Designing a minibinder for the HigB toxin

The target is a HigB family toxin from a Pseudomonas type II toxin-antitoxin system.

Target sequence: MKLLGIKKLASLKGESVLIDRWVSSWVSEVTHASWKQANDVSEQFPTVTVVDGELYSFSIERTGIEVWLKIAFAQGIAIITELSRKP

Starting binder sequence: SNLTPKEKKIAELVFKIMQKIVDYINENRKKLKKSKKLRRALLKLMVSVGRASGSQNALDSFVFIFRVFFGGPKLIKEVLAQ

Computed backbone of the complex, before any changes:
Amino acid sequence: MKLLGIKKLASLKGESVLIDRWVSSWVSEVTHASWKQANDVSEQFPTVTVVDGELYSFSIERTGIEVWLKIAFAQGIAIITELSRKP
Amino acid sequence: SNLTPKEKKIAELVFKIMQKIVDYINENRKKLKKSKKLRRALLKLMVSVGRASGSQNALDSFVFIFRVFFGGPKLIKEVLAQ
Repeated sequence: MKLLGIKKLASLKGESVLIDRWVSSWVSEVTHASWKQANDVSEQFPTVTVVDGELYSFSIERTGIEVWLKIAFAQGIAIITELSRKP
Repeated sequence: SNLTPKEKKIAELVFKIMQKIVDYINENRKKLKKSKKLRRALLKLMVSVGRASGSQNALDSFVFIFRVFFGGPKLIKEVLAQ
């Protein structure tokens, strides 16, 4: 996928080794993915939350941090729109 | 890939422009949400770049980017009609 908004993840850098590894791996996996439909996302990331046909949430385990992704499958683009943190 | 070398270079440039626009939007959301004039100017720029690329995929991608952050189906229709 053409992954846009990666700079938004910079605020997480150096918070912990776990977070840094997750971000590096996740960015690599999404950038190299060729998702054609929502099922392709769920097959690669079984714990993904599918909010609707365009919006997906990826949780960084045990951190309360979620990365929000909007996907246009026809255009092959994915946009990081939000980082959220559960209290 | 059926892209010529020239088309491939244009696609790479267009993707770099998309990255800069998304980064700009993310850094300036509050300012952009407050000003319809700025959103219209940004959308006109994005549509102009998409059209100049000669790629419908690029144009549709720019429209999708704008819709994701701002919605505005009426404004999008108006700018695309120009």

All structures and binding outcomes here come from computation, not from experimental measurement.

1. What does R40->E, in helix 2 of the starting binder, do? Predicted affinity is about the same, so the starting design remains the incumbent, the best so far. Neither side chain makes steady contact with the target, which may be why the charge reversal is tolerated. Elsewhere, binder N26 comes to rest against target K8.

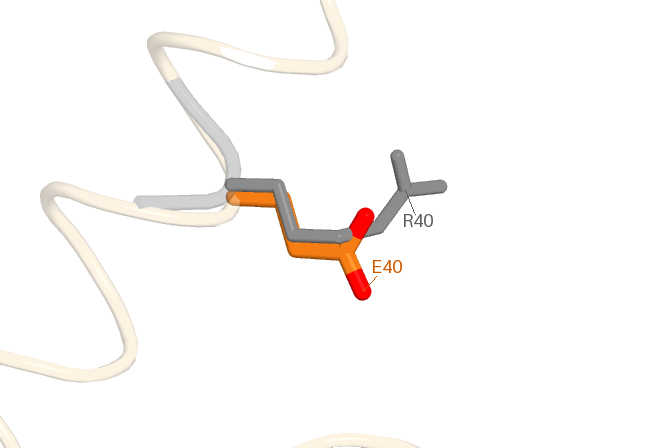
R40->E is shown with the old side chain gray and the new one orange; target residues, blue in close-ups, are too distant to appear. Throughout, dashed lines are the polar contacts of just the one model drawn; only those that persist from model to model count as bonds in the text.

2. How does F69->P fare in helix 3? Predicted affinity is lower, and the mutation is dropped. Binder F69 lies against target I79 and T81, while proline holds neither. Binder R29 also loses its hydrogen bond to the target T81 backbone and its salt bridge with target E82. Lost packing and helix strain may both contribute.

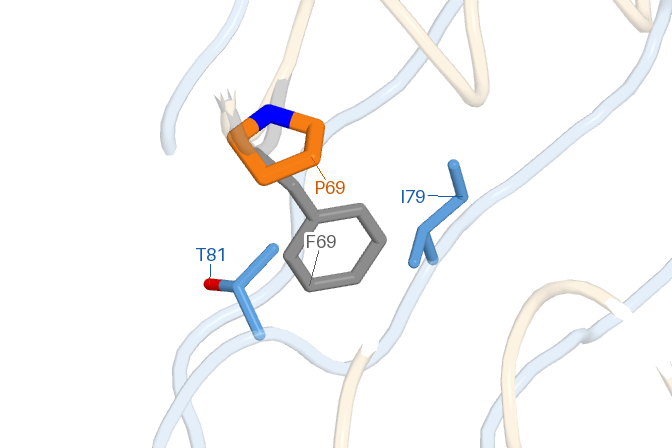
F69->P is shown with target I79 and T81.

3. What about I65->P, one turn earlier? Predicted affinity is far lower, so I65 stays. The isoleucine touches target L4 and I79, whereas proline keeps only I79. Proline also lacks the backbone hydrogen that a helix relies on, so it probably disturbs helix 3 as well as weakening the hydrophobic packing.

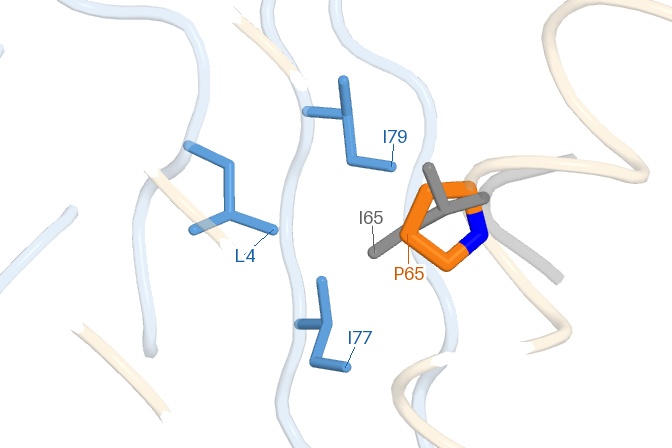
I65->P appears beside target L4, I77 and I79.

4. Does F15->M in helix 1 make a difference? It gives lower predicted affinity and is discarded. Both side chains meet target K2 and L4, so the contacts alone do not explain the result. A broad, rigid ring may cover this surface better than flexible methionine.

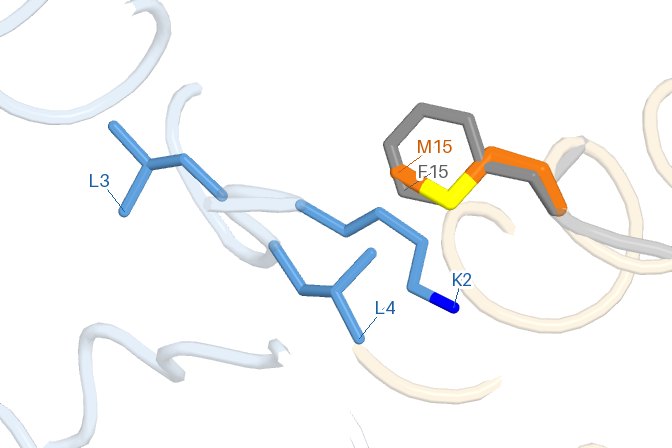
F15->M is drawn with target K2, L3 and L4.

5. What happens with L3->M in a binder loop and L38->K in helix 2? Predicted affinity is higher, and this design becomes the incumbent. Neither position has a steady target contact before or after, which leaves the gain unexplained. The effect may act through the binder's own fold, and neither mutation can be credited alone.

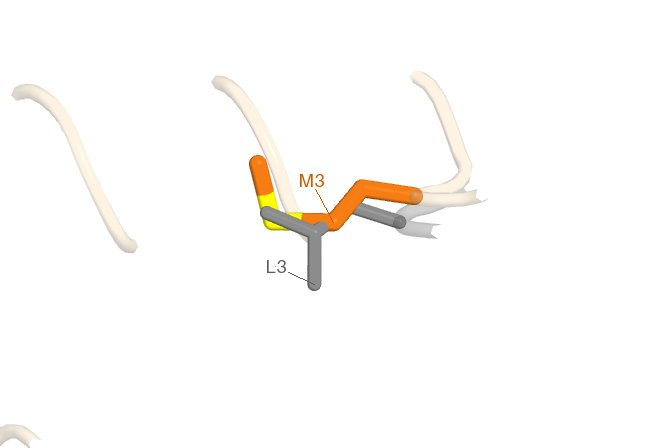
Binder L3->M is shown, with no target residue near enough to draw.

6. How does the binder respond to K6->E in helix 1? Predicted affinity hardly moves, and the incumbent keeps K6. Neither lysine nor glutamate engages the target steadily here, so the sign of the charge seems to matter little.

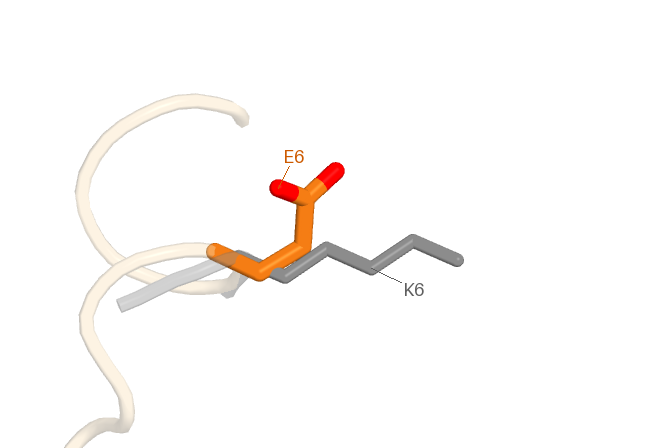
K6->E appears without any target residue in range.

7. What comes of N57->L in helix 3? The result is lower predicted affinity, so N57 is retained. Both residues sit against target Q75, and no lost contact accounts for the drop. A polar amide may be a better neighbor for that glutamine than a hydrophobic leucine is.

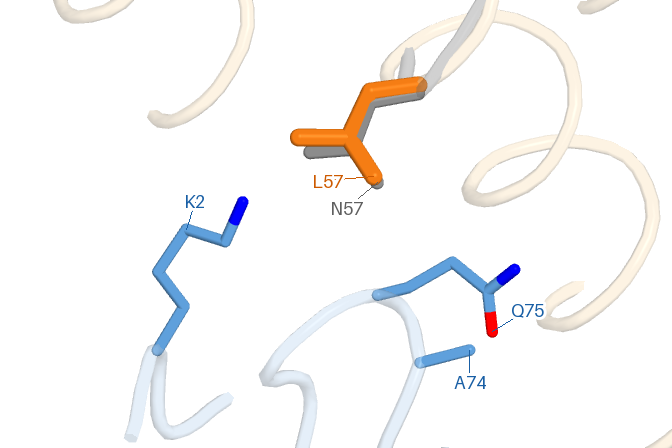
N57->L is shown near target K2, A74 and Q75.

8. What if D23->Y in helix 1 is paired with R67->N in helix 3? Predicted affinity is much lower, and neither is kept. Tyrosine still touches target K7, though without aspartate's complementary charge, while the short, neutral asparagine loses the salt bridge to target E54. Binder R29 also lets go of target T81 and E82, and binder N57 of target Q75. Lost charge pairing is a plausible cause, but the trial cannot separate the mutations.

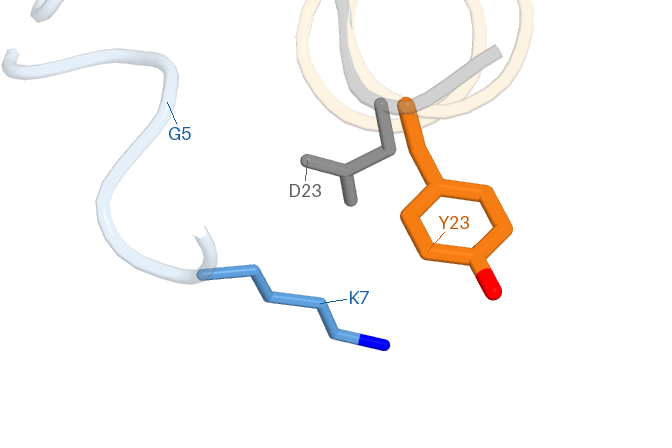
D23->Y is drawn with target G5 and K7.

9. How does K74->P fare in helix 4? Predicted affinity is higher, and P74 joins the incumbent. Neither residue has a lasting contact with the target, so the interface offers no explanation. Proline might steady the local backbone shape at this position.

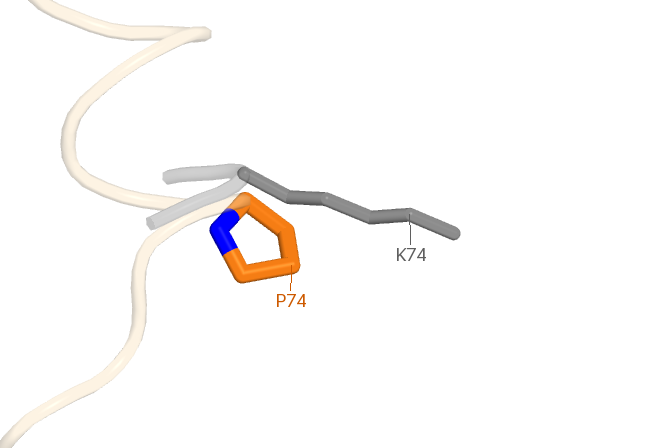
K74->P is shown, with the target too far away to draw.

10. What do N26->D in helix 1 and D60->N in helix 3 do together? They give higher predicted affinity, and both are carried forward. Binder N26 only grazes target G5, K8 and I80, whereas D26 forms a salt bridge with K8. Binder position 60 stays against target Q75, while binder R29 loses its bridge to target E82 and binder S61 eases away from Q75. The new charge pair is a likely contributor, although neither mutation is tested alone.

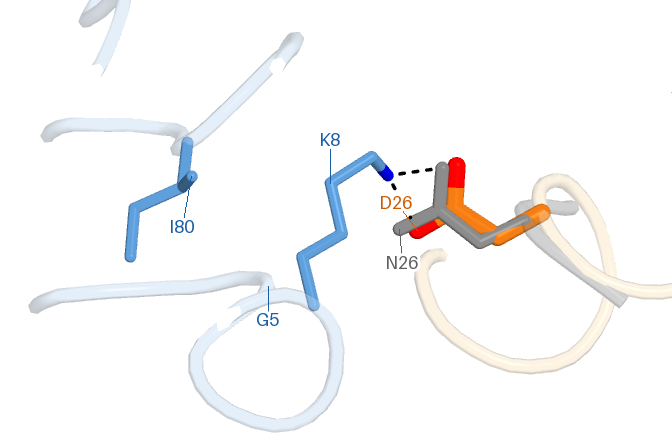
N26->D appears with target G5, K8 and I80.

11. What is the effect of I65->M with F69->Q, both in helix 3? Predicted affinity is lower, and the incumbent stands. Methionine preserves the contacts with target L4 and I79, but glutamine only brushes I79, where phenylalanine lies snugly. A polar side chain probably suits this hydrophobic spot poorly, though methionine's different shape may also matter.

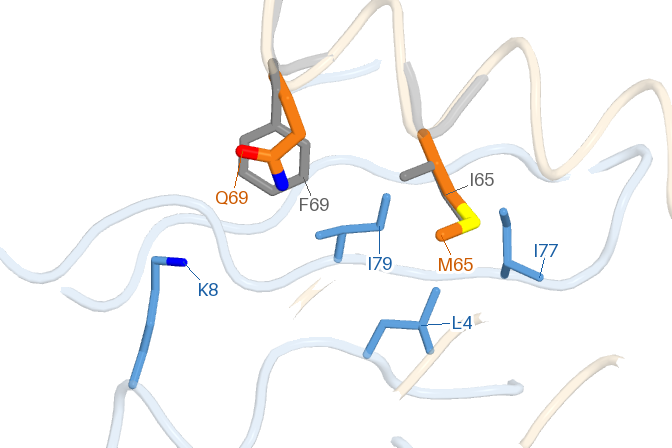
I65->M and F69->Q are shown with target L4, K8, I77 and I79.

12. How about S61->I and V68->Y in the same helix? Predicted affinity is far lower, so both are dropped. Isoleucine settles against target Q75 and I77, which serine scarcely reaches. Tyrosine keeps valine's contact with target K70 but trades I79 for T81. Binder N60, F64 and I65 lose target Q75, I71 and I79, respectively, suggesting that extra bulk at one or both sites unseats the helix.

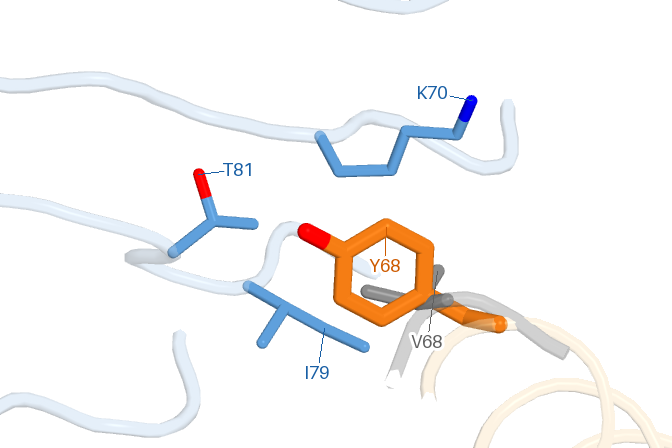
V68->Y is drawn beside target K70, I79 and T81.

13. What follows from N60->R and S61->E, neighbors in helix 3? Predicted affinity is lower, and neither is adopted. Arginine stays against target Q75, while glutamate meets target K2, Q75 and I77 and forms a salt bridge with K2. Binder I65 gains target I77, but binder N57 loses Q75. The contacts do not readily explain the drop; crowding or partial burial of charge may outweigh the new bridge.

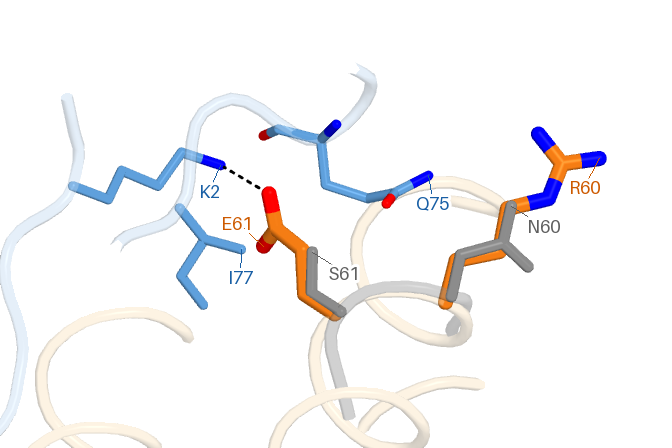
S61->E and N60->R appear with target K2, Q75 and I77.

14. Does N60->E on its own change anything? Predicted affinity is essentially level, so N60 stays. Glutamate keeps the contact with target Q75 and adds a hydrogen bond to it, and binder S61 returns to Q75 too. The bond may merely replace those that these polar groups otherwise make with water.

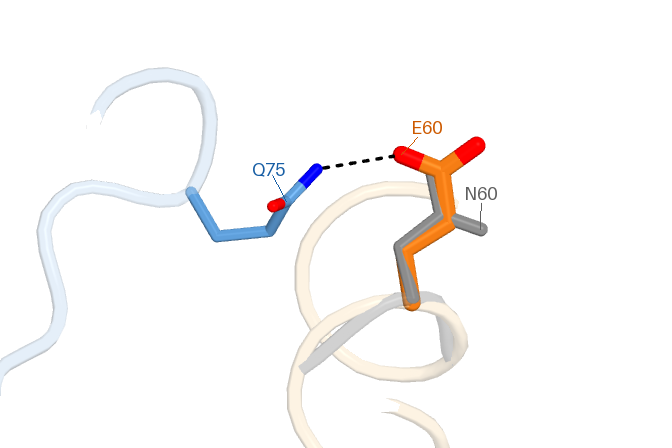
N60->E is shown next to target Q75.

15. What happens when helix 3 takes R67->L and F69->L? The pair has lower predicted affinity and is set aside. Binder R67's salt bridge to target E54 disappears, as does binder F69's contact with target I79, and neither leucine finds a steady partner. Leucine lacks the charge of one and the reach of the other, and either loss could matter.

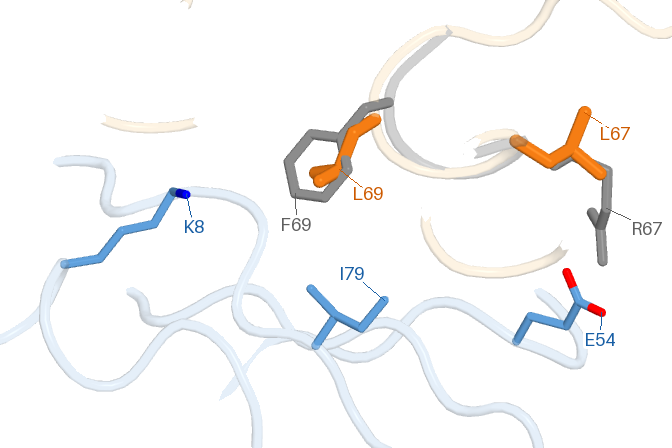
F69->L and R67->L are drawn with target K8, E54 and I79.

16. How do Q19->V in helix 1 and F64->Q in helix 3 fare? Predicted affinity is lower, leaving the incumbent in place. Valine only skims target L4, which the longer Q19 rests against. Binder F64 spans target K70, I71, A72, I77 and I79, while Q64 meets just A72 and Q75. Binder R29 regains target E82, and binder S61 gains Q75 as binder N57 loses it. Reduced hydrophobic packing is a likely cost, but each mutation's share is unknown.

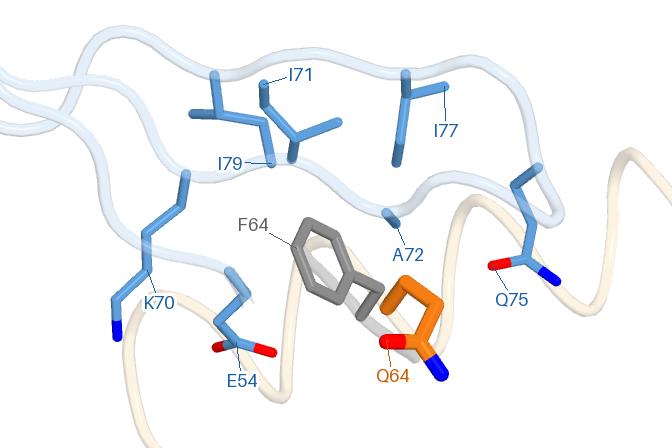
F64->Q appears among target E54, K70, I71, A72, Q75, I77 and I79.

17. What does R29->F do in helix 1? Predicted affinity is about unchanged, and R29 remains. The mutation removes a positive charge close to target K8, but phenylalanine makes no steady contact of its own. Any repulsion from the arginine therefore seems to cost little.

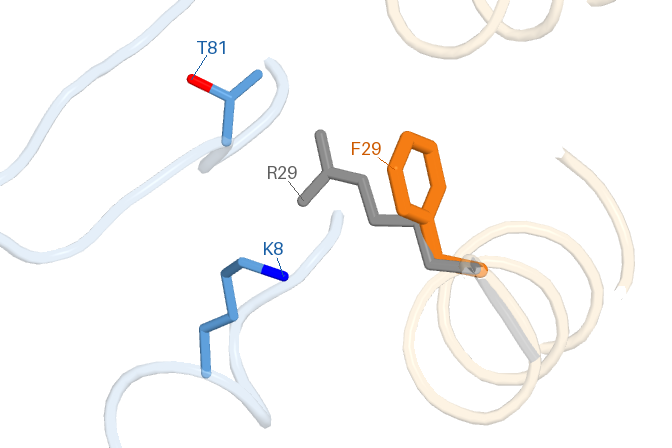
R29->F is shown with target K8 and T81.

The best design overall is the incumbent from trial 10, carrying L3->M, N26->D, L38->K, D60->N and K74->P. Its predicted affinity is far higher than that of the starting binder, and its interface is modelled with confidence.

Final binder sequence: SNMTPKEKKIAELVFKIMQKIVDYIDENRKKLKKSKKKRRALLKLMVSVGRASGSQNALNSFVFIFRVFFGGPPLIKEVLAQ

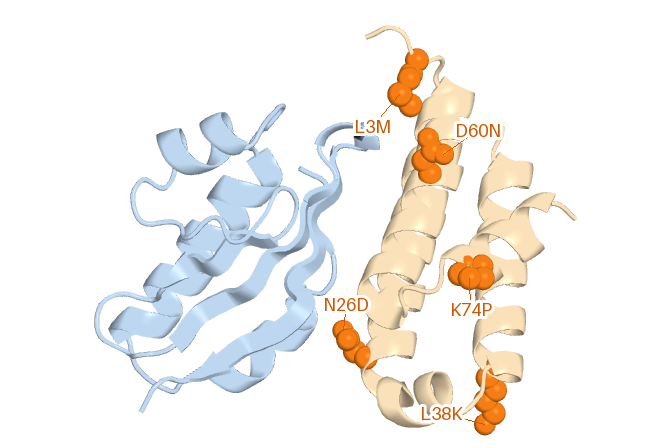
The final complex shows the target in pale blue and the binder in pale orange, with side chains that differ from the start as orange spheres.

The predictions favor a binder that covers the hydrophobic residues on the target's strands. In helix 1, binder F15, M18, Q19 and V22 gather around target L4, with phenylalanine preferred to methionine at 15. In helix 3, binder F64, I65, V68 and F69 surround target I79. Aromatic rings at 64 and 69 and branched hydrophobic side chains at 65 and 68 appear to fit, though much of that evidence comes from paired mutations.

Around this patch, the favored design matches charges, with binder D26 facing target K8 and binder R67 facing target E54, and it keeps small polar residues at 57, 60 and 61 near target Q75. Positions away from the interface can also raise predicted affinity, for reasons the contacts do not show. The predictions argue against proline at binder 65 or 69 and leucine at 57, and, less directly, against extra bulk at 61 and 68 or giving up the positive charge at 67.